Editing a nanobody against FeoA

The target is the iron transporter FeoA from Endozoicomonas: MTVTLGDLQTGEKAQVSAFKKAGSAYRRKLLAMGLTPGTCFTVCRVAPLGDPIQLQVRGFQLSLRRHEAAAVEVTRL

The starting nanobody, numbered sequentially along its chain: QLQLVESGGGLVQAGGSMRLSCAASRNTDDLVIGWHRQAPGKQRELVAKILDSITAYADSVKGRFTISRDNTKNTVYLQMNSLKVEDTAVYYCAAGVDYFTFDYWGQGTQVTVSS

Co-folded model of the target and the binder:
């Protein structure tokens, strides 16, 4: 069973492991914004409607939409 | 070749607001657009970046600055609220294709926040 970034709750820490092949449309953009395999991050906030999701990564807070987050496979830390 | 032109800088009182514009010579939907700033005697720092709907902010400006884009005008904006004296800097718009590099730079616009 694969955990995605979209499955995480506020306060959870995780590491990017891969991108789902079905979500390949978002892969280039997520890589370009710094979500590369092996990157560790913390979920800072999930908005009340579940979108957007705010992360702390590489010294920045990054905001993603839920469908983008669902394309990112992660390992909980 | 891409040209970037910043505008909207100037003098503002602490606590005030200001909106910077970065006009691009062509469509930049496929590029990371970043706002950087450089205060006197300090290193240039990235404060915000955008690619498509994905945004990122440095901790020093989160909650106060908002980056946005208007693709019909090839323009990216930086809305700066609750300005502090330490936000005083030359602000540069930059564009690149990946996380680590910005290949195109504007000339910069001065923002001065007075107490």

All structures and binding outcomes here are computer predictions, not measurements.

1. Problem: Binder Y99, in CDR3, forms a backbone hydrogen bond with target A32 and lies against A32, M33, G34 and R58. What does Y99D do? Solution: Predicted affinity rises, and this design becomes the template, the basis for further edits. D99 keeps the bond and still touches target A32 and M33, while binder K49 gains contact with target F60. The ring appears dispensable, and a small acidic group may suit a site near target R58, although no salt bridge is seen.

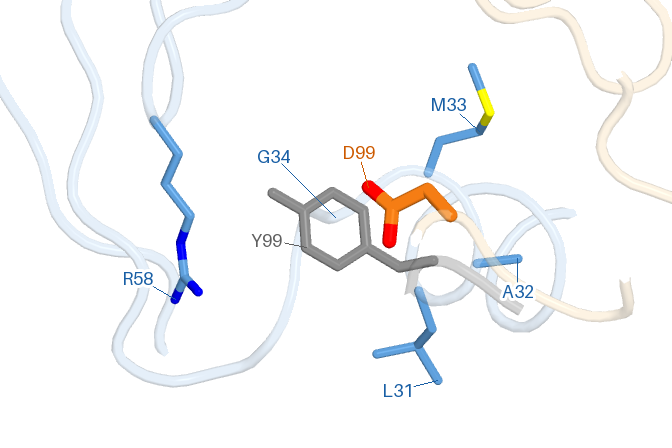
Y99D beside target L31, A32, M33, G34 and R58, with the old side chain gray, the new one orange and target residues blue. The close-ups each come from a single predicted structure, whose polar contacts are dashed; some don't hold up in repeat predictions, and the text doesn't count them.

2. Problem: In CDR2, binder I54 touches target K29, L30, M33, L62 and E68, binder A56 meets target F60 and L62, and binder Y57 pairs backbones with target Q61. In CDR3, D98 touches target A32. How does I54F/A56E/Y57K/D98R fare? Solution: It ranks far lower and is dropped. No reliable binding arrangement emerges. Extra bulk at 54 or a charge at 56 could disturb the largely nonpolar contact, but this step cannot separate the edits.

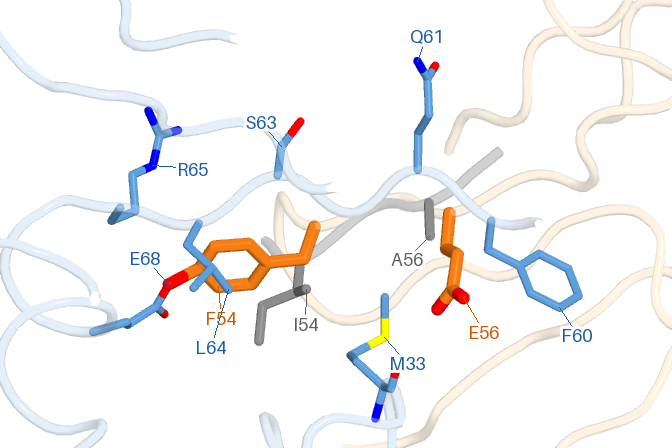
I54F and A56E with target M33, F60, Q61, S63, L64, R65 and E68.

3. Problem: Binder D99 touches target A32 and M33 and shares a backbone hydrogen bond with A32. What follows from D99P? Solution: The edit is predicted to be very damaging, so D99 stays. P99 touches only target A32 and loses the bond, while binder K49 and D98 lose their respective contacts with target F60 and A32. Proline has no amide hydrogen to donate and restricts the backbone, either of which could explain the loss.

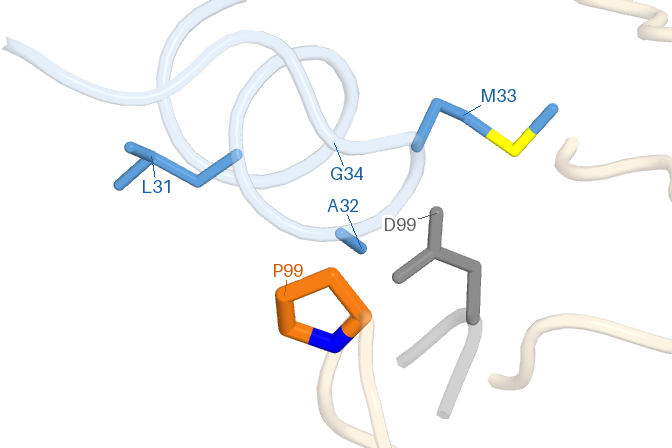
D99P with target L31, A32, M33 and G34.

4. Problem: Binder D29, in CDR1, has no lasting contact with the target. Does D29S matter? Solution: Predicted binding is essentially unchanged, and the template keeps D29. Serine does not engage the target either, so the charge here probably contributes little.

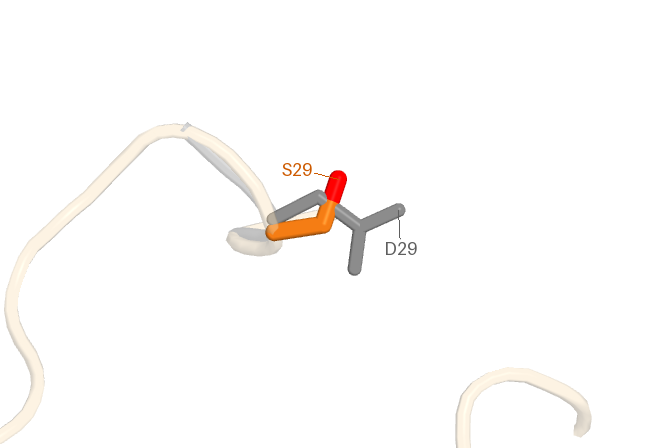
D29S, with no target residue near enough to draw.

5. Problem: Binder A58, in CDR2, rests against F60 on a target strand. What is the effect of A58L? Solution: The edit is predicted to be tolerated, without a gain, and is not kept. Leucine meets the same ring and finds no new partner, which suggests that alanine already supplies the useful contact.

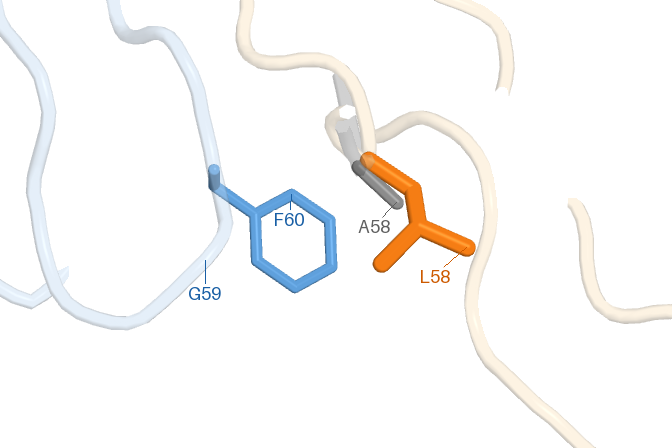
A58L beside target G59 and F60.

6. Problem: Binder D30, in CDR1, hydrogen bonds through its backbone to target R28. How does D30Y compare? Solution: It ranks about level with the template, which stays as it is. Y30 makes the same bond. Because that bond uses the main chain, a very different side chain can apparently serve equally well.

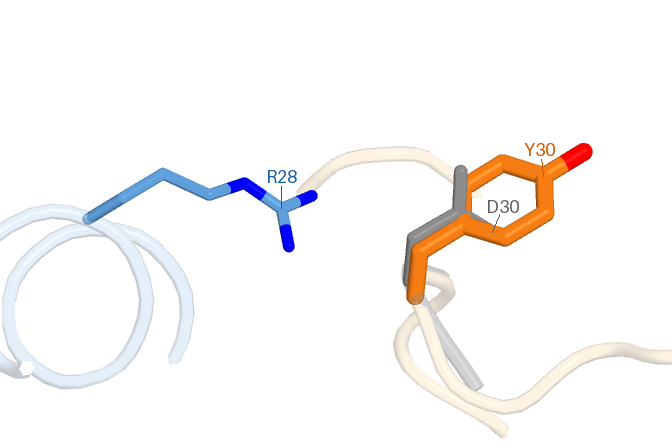
D30Y beside target R28.

7. Problem: Binder D52 forms a salt bridge with target K29. Binder A56 touches target F60 and L62, binder A58 also meets F60, and binder D98 touches target A32. What happens with D52Q/A56K/A58I/D98T? Solution: Predicted affinity falls sharply, and the edits are discarded. The complex is too uncertain for contacts to be read. Removing the salt bridge's acidic partner and placing lysine against nonpolar residues are both plausible causes, though neither is tested alone.

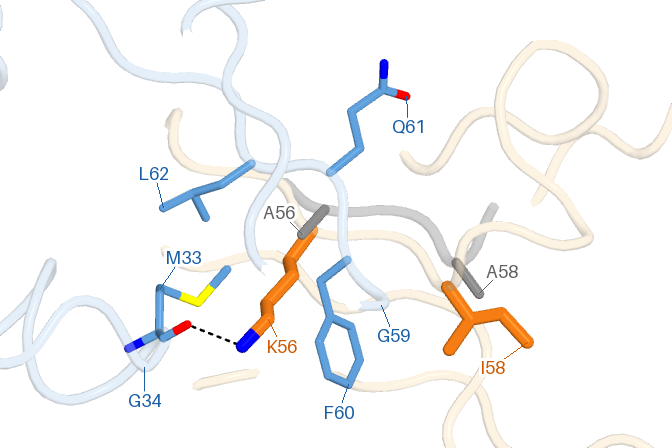
A56K and A58I with target M33, G34, G59, F60, Q61 and L62.

8. Problem: Binder A56 sits against target F60 and L62, between binder T55 and Y57, which bond to the backbone of that target strand. What does A56G do? Solution: Predicted binding is improved, and G56 joins the template. Glycine only grazes target M33, F60, Q61 and L62. Binder S53 gains contact with target R65, binder I54 leaves target L62, and binder D52 comes near the like charge of target E68. Removing the methyl group may let CDR2 settle more comfortably along the strand, outweighing these apparent costs.

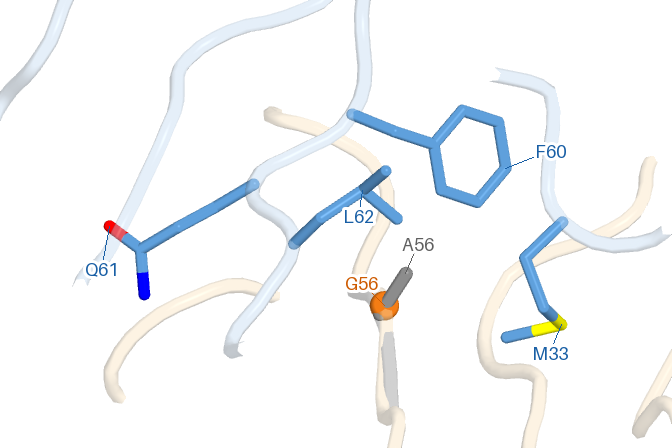
A56G with target M33, F60, Q61 and L62.

9. Problem: Binder T28, in CDR1, makes no consistent target contact. What comes of T28A? Solution: Predicted affinity holds about steady, and the edit is not adopted. Alanine also stays clear of the target, which probably explains the indifference. Binder D59 loses a contact with target G59 at no evident cost.

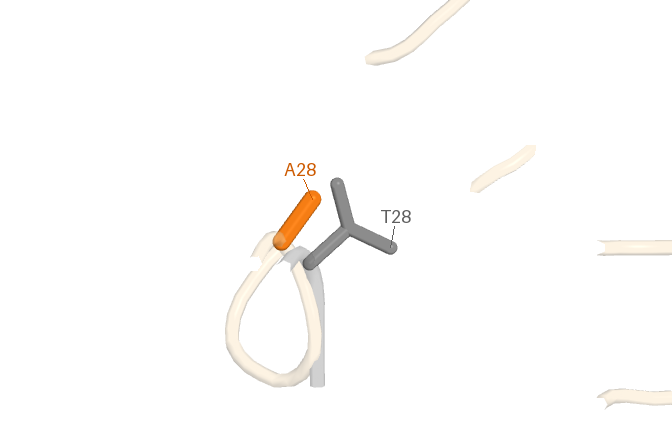
T28A, with no target residue within drawing range.

10. Problem: Binder I33 has no stable target contact, and binder G56 skims target M33 and F60 to L62. Binder V97 bonds through its backbone to target R28, while binder D99 bonds to target A32 and touches M33. How does I33M/G56A/V97S/D99F rank? Solution: It ranks far lower, and the template stands. On the binder, M33 stays out of contact, A56 meets target L62, and S97 only brushes target R28 and A32. F99 keeps the backbone bond and reaches target M33, G34, R58 and F60. However, binder K49 loses its hydrogen bond to target M33 and its contact with F60, and binder S53 leaves target R65. The ring may displace K49, and the restored methyl may hinder CDR2, but the blame cannot be divided here.

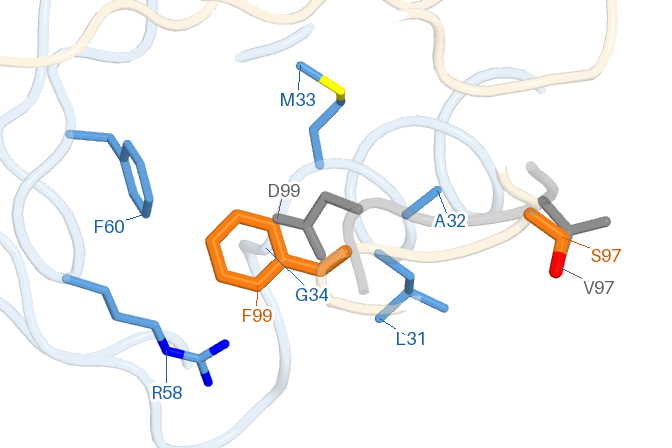
D99F and V97S with target L31, A32, M33, G34, R58 and F60.

11. Problem: Binder D29 still has no regular partner on the target. What does D29S do now that the template carries G56? Solution: Again predicted binding is about the same, and D29 remains. Serine gains no contact, supporting the view that this position lies outside the working interface.

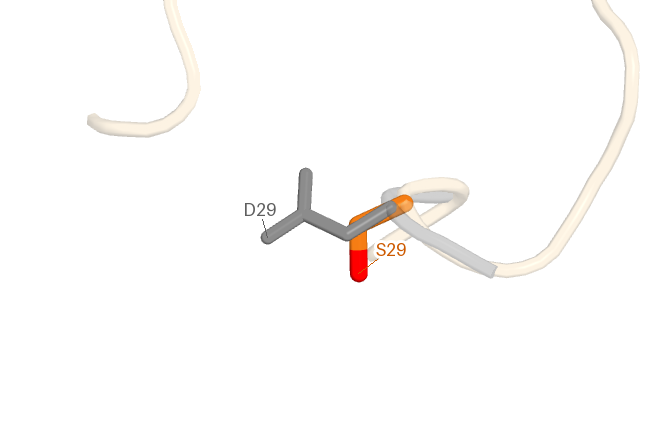
D29S, with no target residue close enough to show.

12. Problem: Binder I54 nestles among target K29, L30, M33, L64 and E68, where helix and strand residues meet. What does I54F do alone? Solution: It is expected to hurt badly, so I54 is retained. Phenylalanine touches the same residues, and binder D52 is no longer near the like charge of target E68, so the contacts do not explain the drop. A large, flat ring may fit this space less well than branched isoleucine. This edit could also have contributed to the result of step 2.

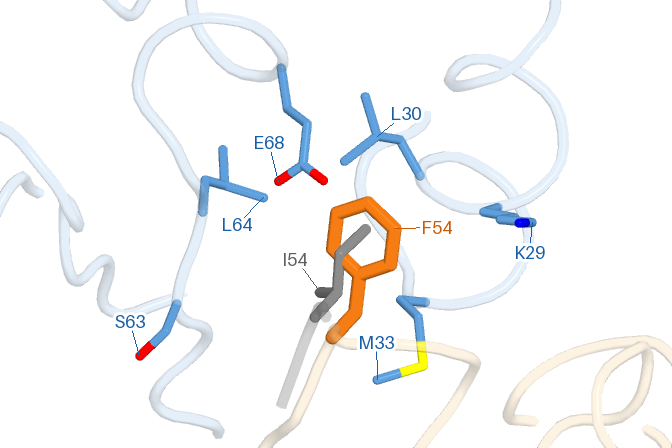
I54F among target K29, L30, M33, S63, L64 and E68.

13. Problem: Binder T28 and I33 lack persistent target contacts, while binder D30 and V97 each bond through the backbone to target R28. What results from T28A/D30Y/I33T/V97P? Solution: The combination is predicted to be advantageous, and all four edits enter the template. Binder A28 and T33 remain out of contact, Y30 keeps its bond, and P97 gives up its bond and only lightly meets target R28 and A32. Binder S53 gains a hydrogen bond to target K29. T28A and D30Y are each neutral on earlier templates, which points toward I33T, V97P or a joint effect. Proline might steady CDR3, but no single edit can be credited.

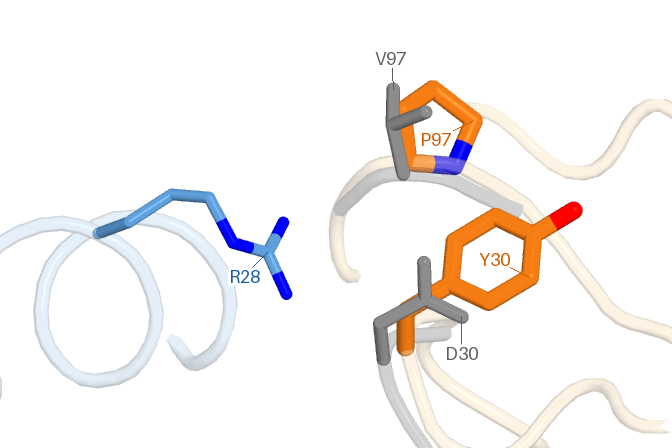
V97P and D30Y with target R28.

14. Problem: Binder V32 touches target A32 and M33, and binder L51 touches target K29 and M33. Binder S53 hydrogen bonds to target K29 and E68 and leans on R65, while binder D99 bonds to target A32 and meets M33. How does V32W/L51Y/S53Q/D99M fare? Solution: Predicted binding is greatly reduced, and none of the edits is kept. The nanobody cannot be placed on the target with confidence. Larger side chains may crowd the helix around target M33, and glutamine may disrupt the bonds that serine makes.

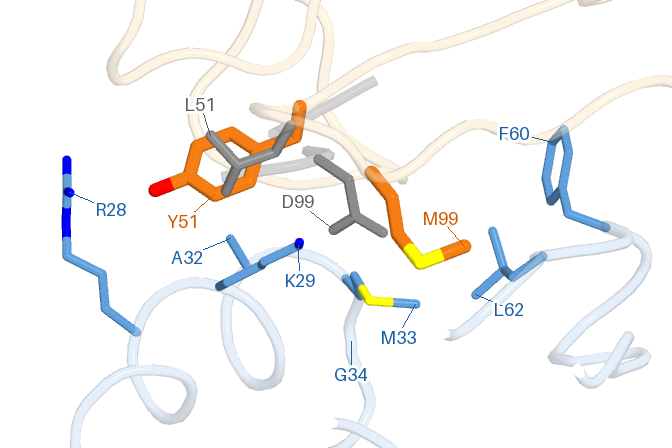
D99M and L51Y with target R28, K29, A32, M33, G34, F60 and L62.

15. Problem: Binder D98 lies against target A32. What is the effect of D98T? Solution: The ranking hardly moves, and the template keeps D98. Threonine makes only glancing contact with target A32, and binder K62 loses its hydrogen bond to target Q56. Neither interaction seems decisive.

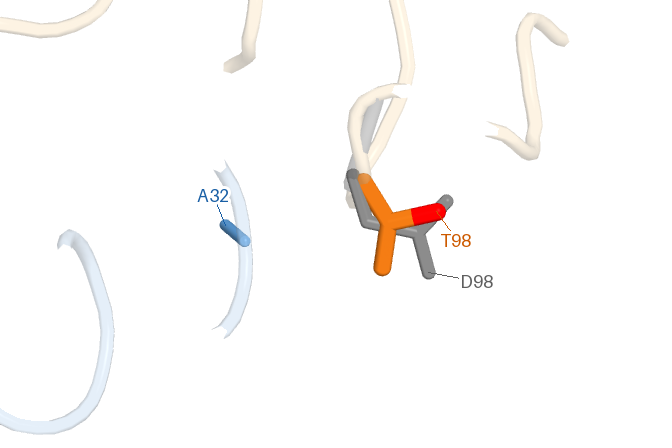
D98T beside target A32.

16. Problem: Binder V32, L51 and D99 surround target M33, with V32 and D99 also engaging target A32 and L51 reaching target K29. Binder A58 touches target F60. What does V32R/L51V/A58V/D99L do? Solution: The set is predicted to be severely damaging and is left behind. No dependable model of the complex results. A long, charged arginine against nonpolar target A32 and M33 is one suspect, although shortening L51 or replacing D99 may also matter. The tolerance of leucine at 58 makes A58V a less likely cause.

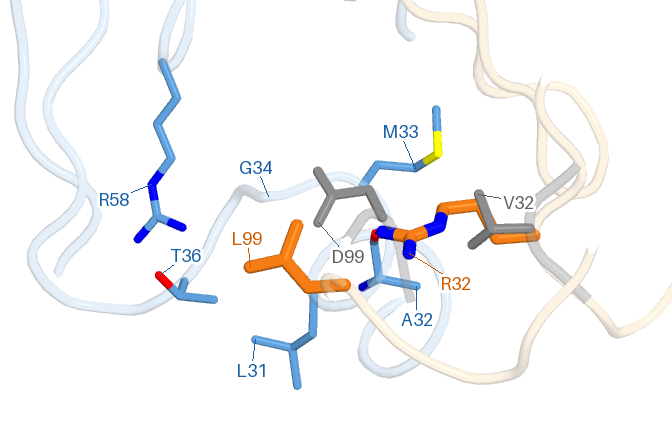
D99L and V32R with target L31, A32, M33, G34, T36 and R58.

17. Problem: Binder G56 is in faint contact with target M33, F60, Q61 and L62. What happens with G56A alone? Solution: Predicted affinity falls steeply, so G56 stays. Alanine presses against target F60 and L62, and binder I54 regains target L62. However, hydrogen bonds are lost between binder S53 and target K29 and between binder K62 and target Q56. Together with step 8, this suggests that even a methyl group shifts the fit along the strand, and it may explain part of step 10.

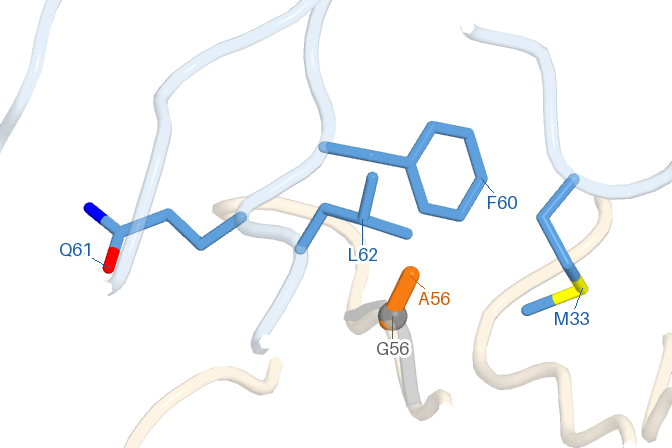
G56A with target M33, F60, Q61 and L62.

The best design is the template from step 13, which carries T28A/D30Y/I33T/A56G/V97P/Y99D. It ranks far higher than the start, and its interface is predicted with confidence.

Its sequence is: QLQLVESGGGLVQAGGSMRLSCAASRNADYLVTGWHRQAPGKQRELVAKILDSITGYADSVKGRFTISRDNTKNTVYLQMNSLKVEDTAVYYCAAGPDDFTFDYWGQGTQVTVSS

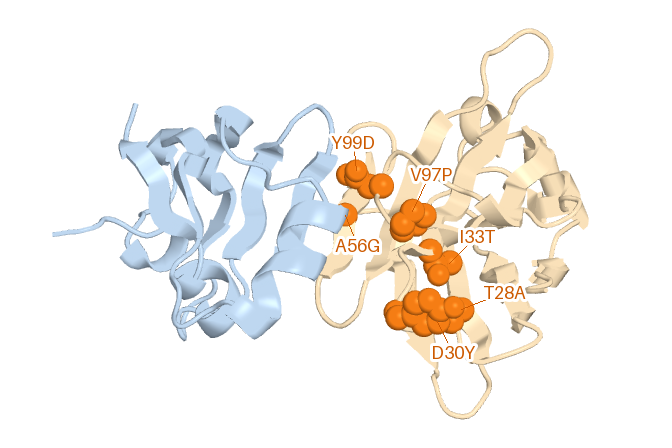
The whole final complex, with the target pale blue, the binder pale orange and side chains that differ from the start as orange spheres.

Against FeoA, the predictions favor a binder whose CDR2 runs along the target strand from F60 to L64. Binder T55 and Y57 pair with the backbone of target S63 and Q61, and the position between them does best as glycine. Binder position 54 strongly prefers isoleucine to phenylalanine. Binder L46, K49 and A58 gather around target F60, and framework residues D59 and K62 bond to target Q56.

On the target helix, the favored design covers M33 with aliphatic binder V32 and L51, and binder K49 bonds to that methionine's backbone. Binder D52 forms a salt bridge with target K29, and binder S53 bonds to target K29 and E68. These roles rest on modelled contacts, since none of these binder residues is edited alone. Binder position 99 favors aspartate over tyrosine and appears to need a backbone that can bond to target A32. Binder T33 and P97 are supported only as part of a combination.

The predictions tolerate the single edits tried at binder positions 28, 29, 30, 58 and 98, but show no gain from them. They argue against proline at 99, phenylalanine at 54, even a small side chain at 56, and combinations that bring added bulk or new charge against target M33, F60 and L62.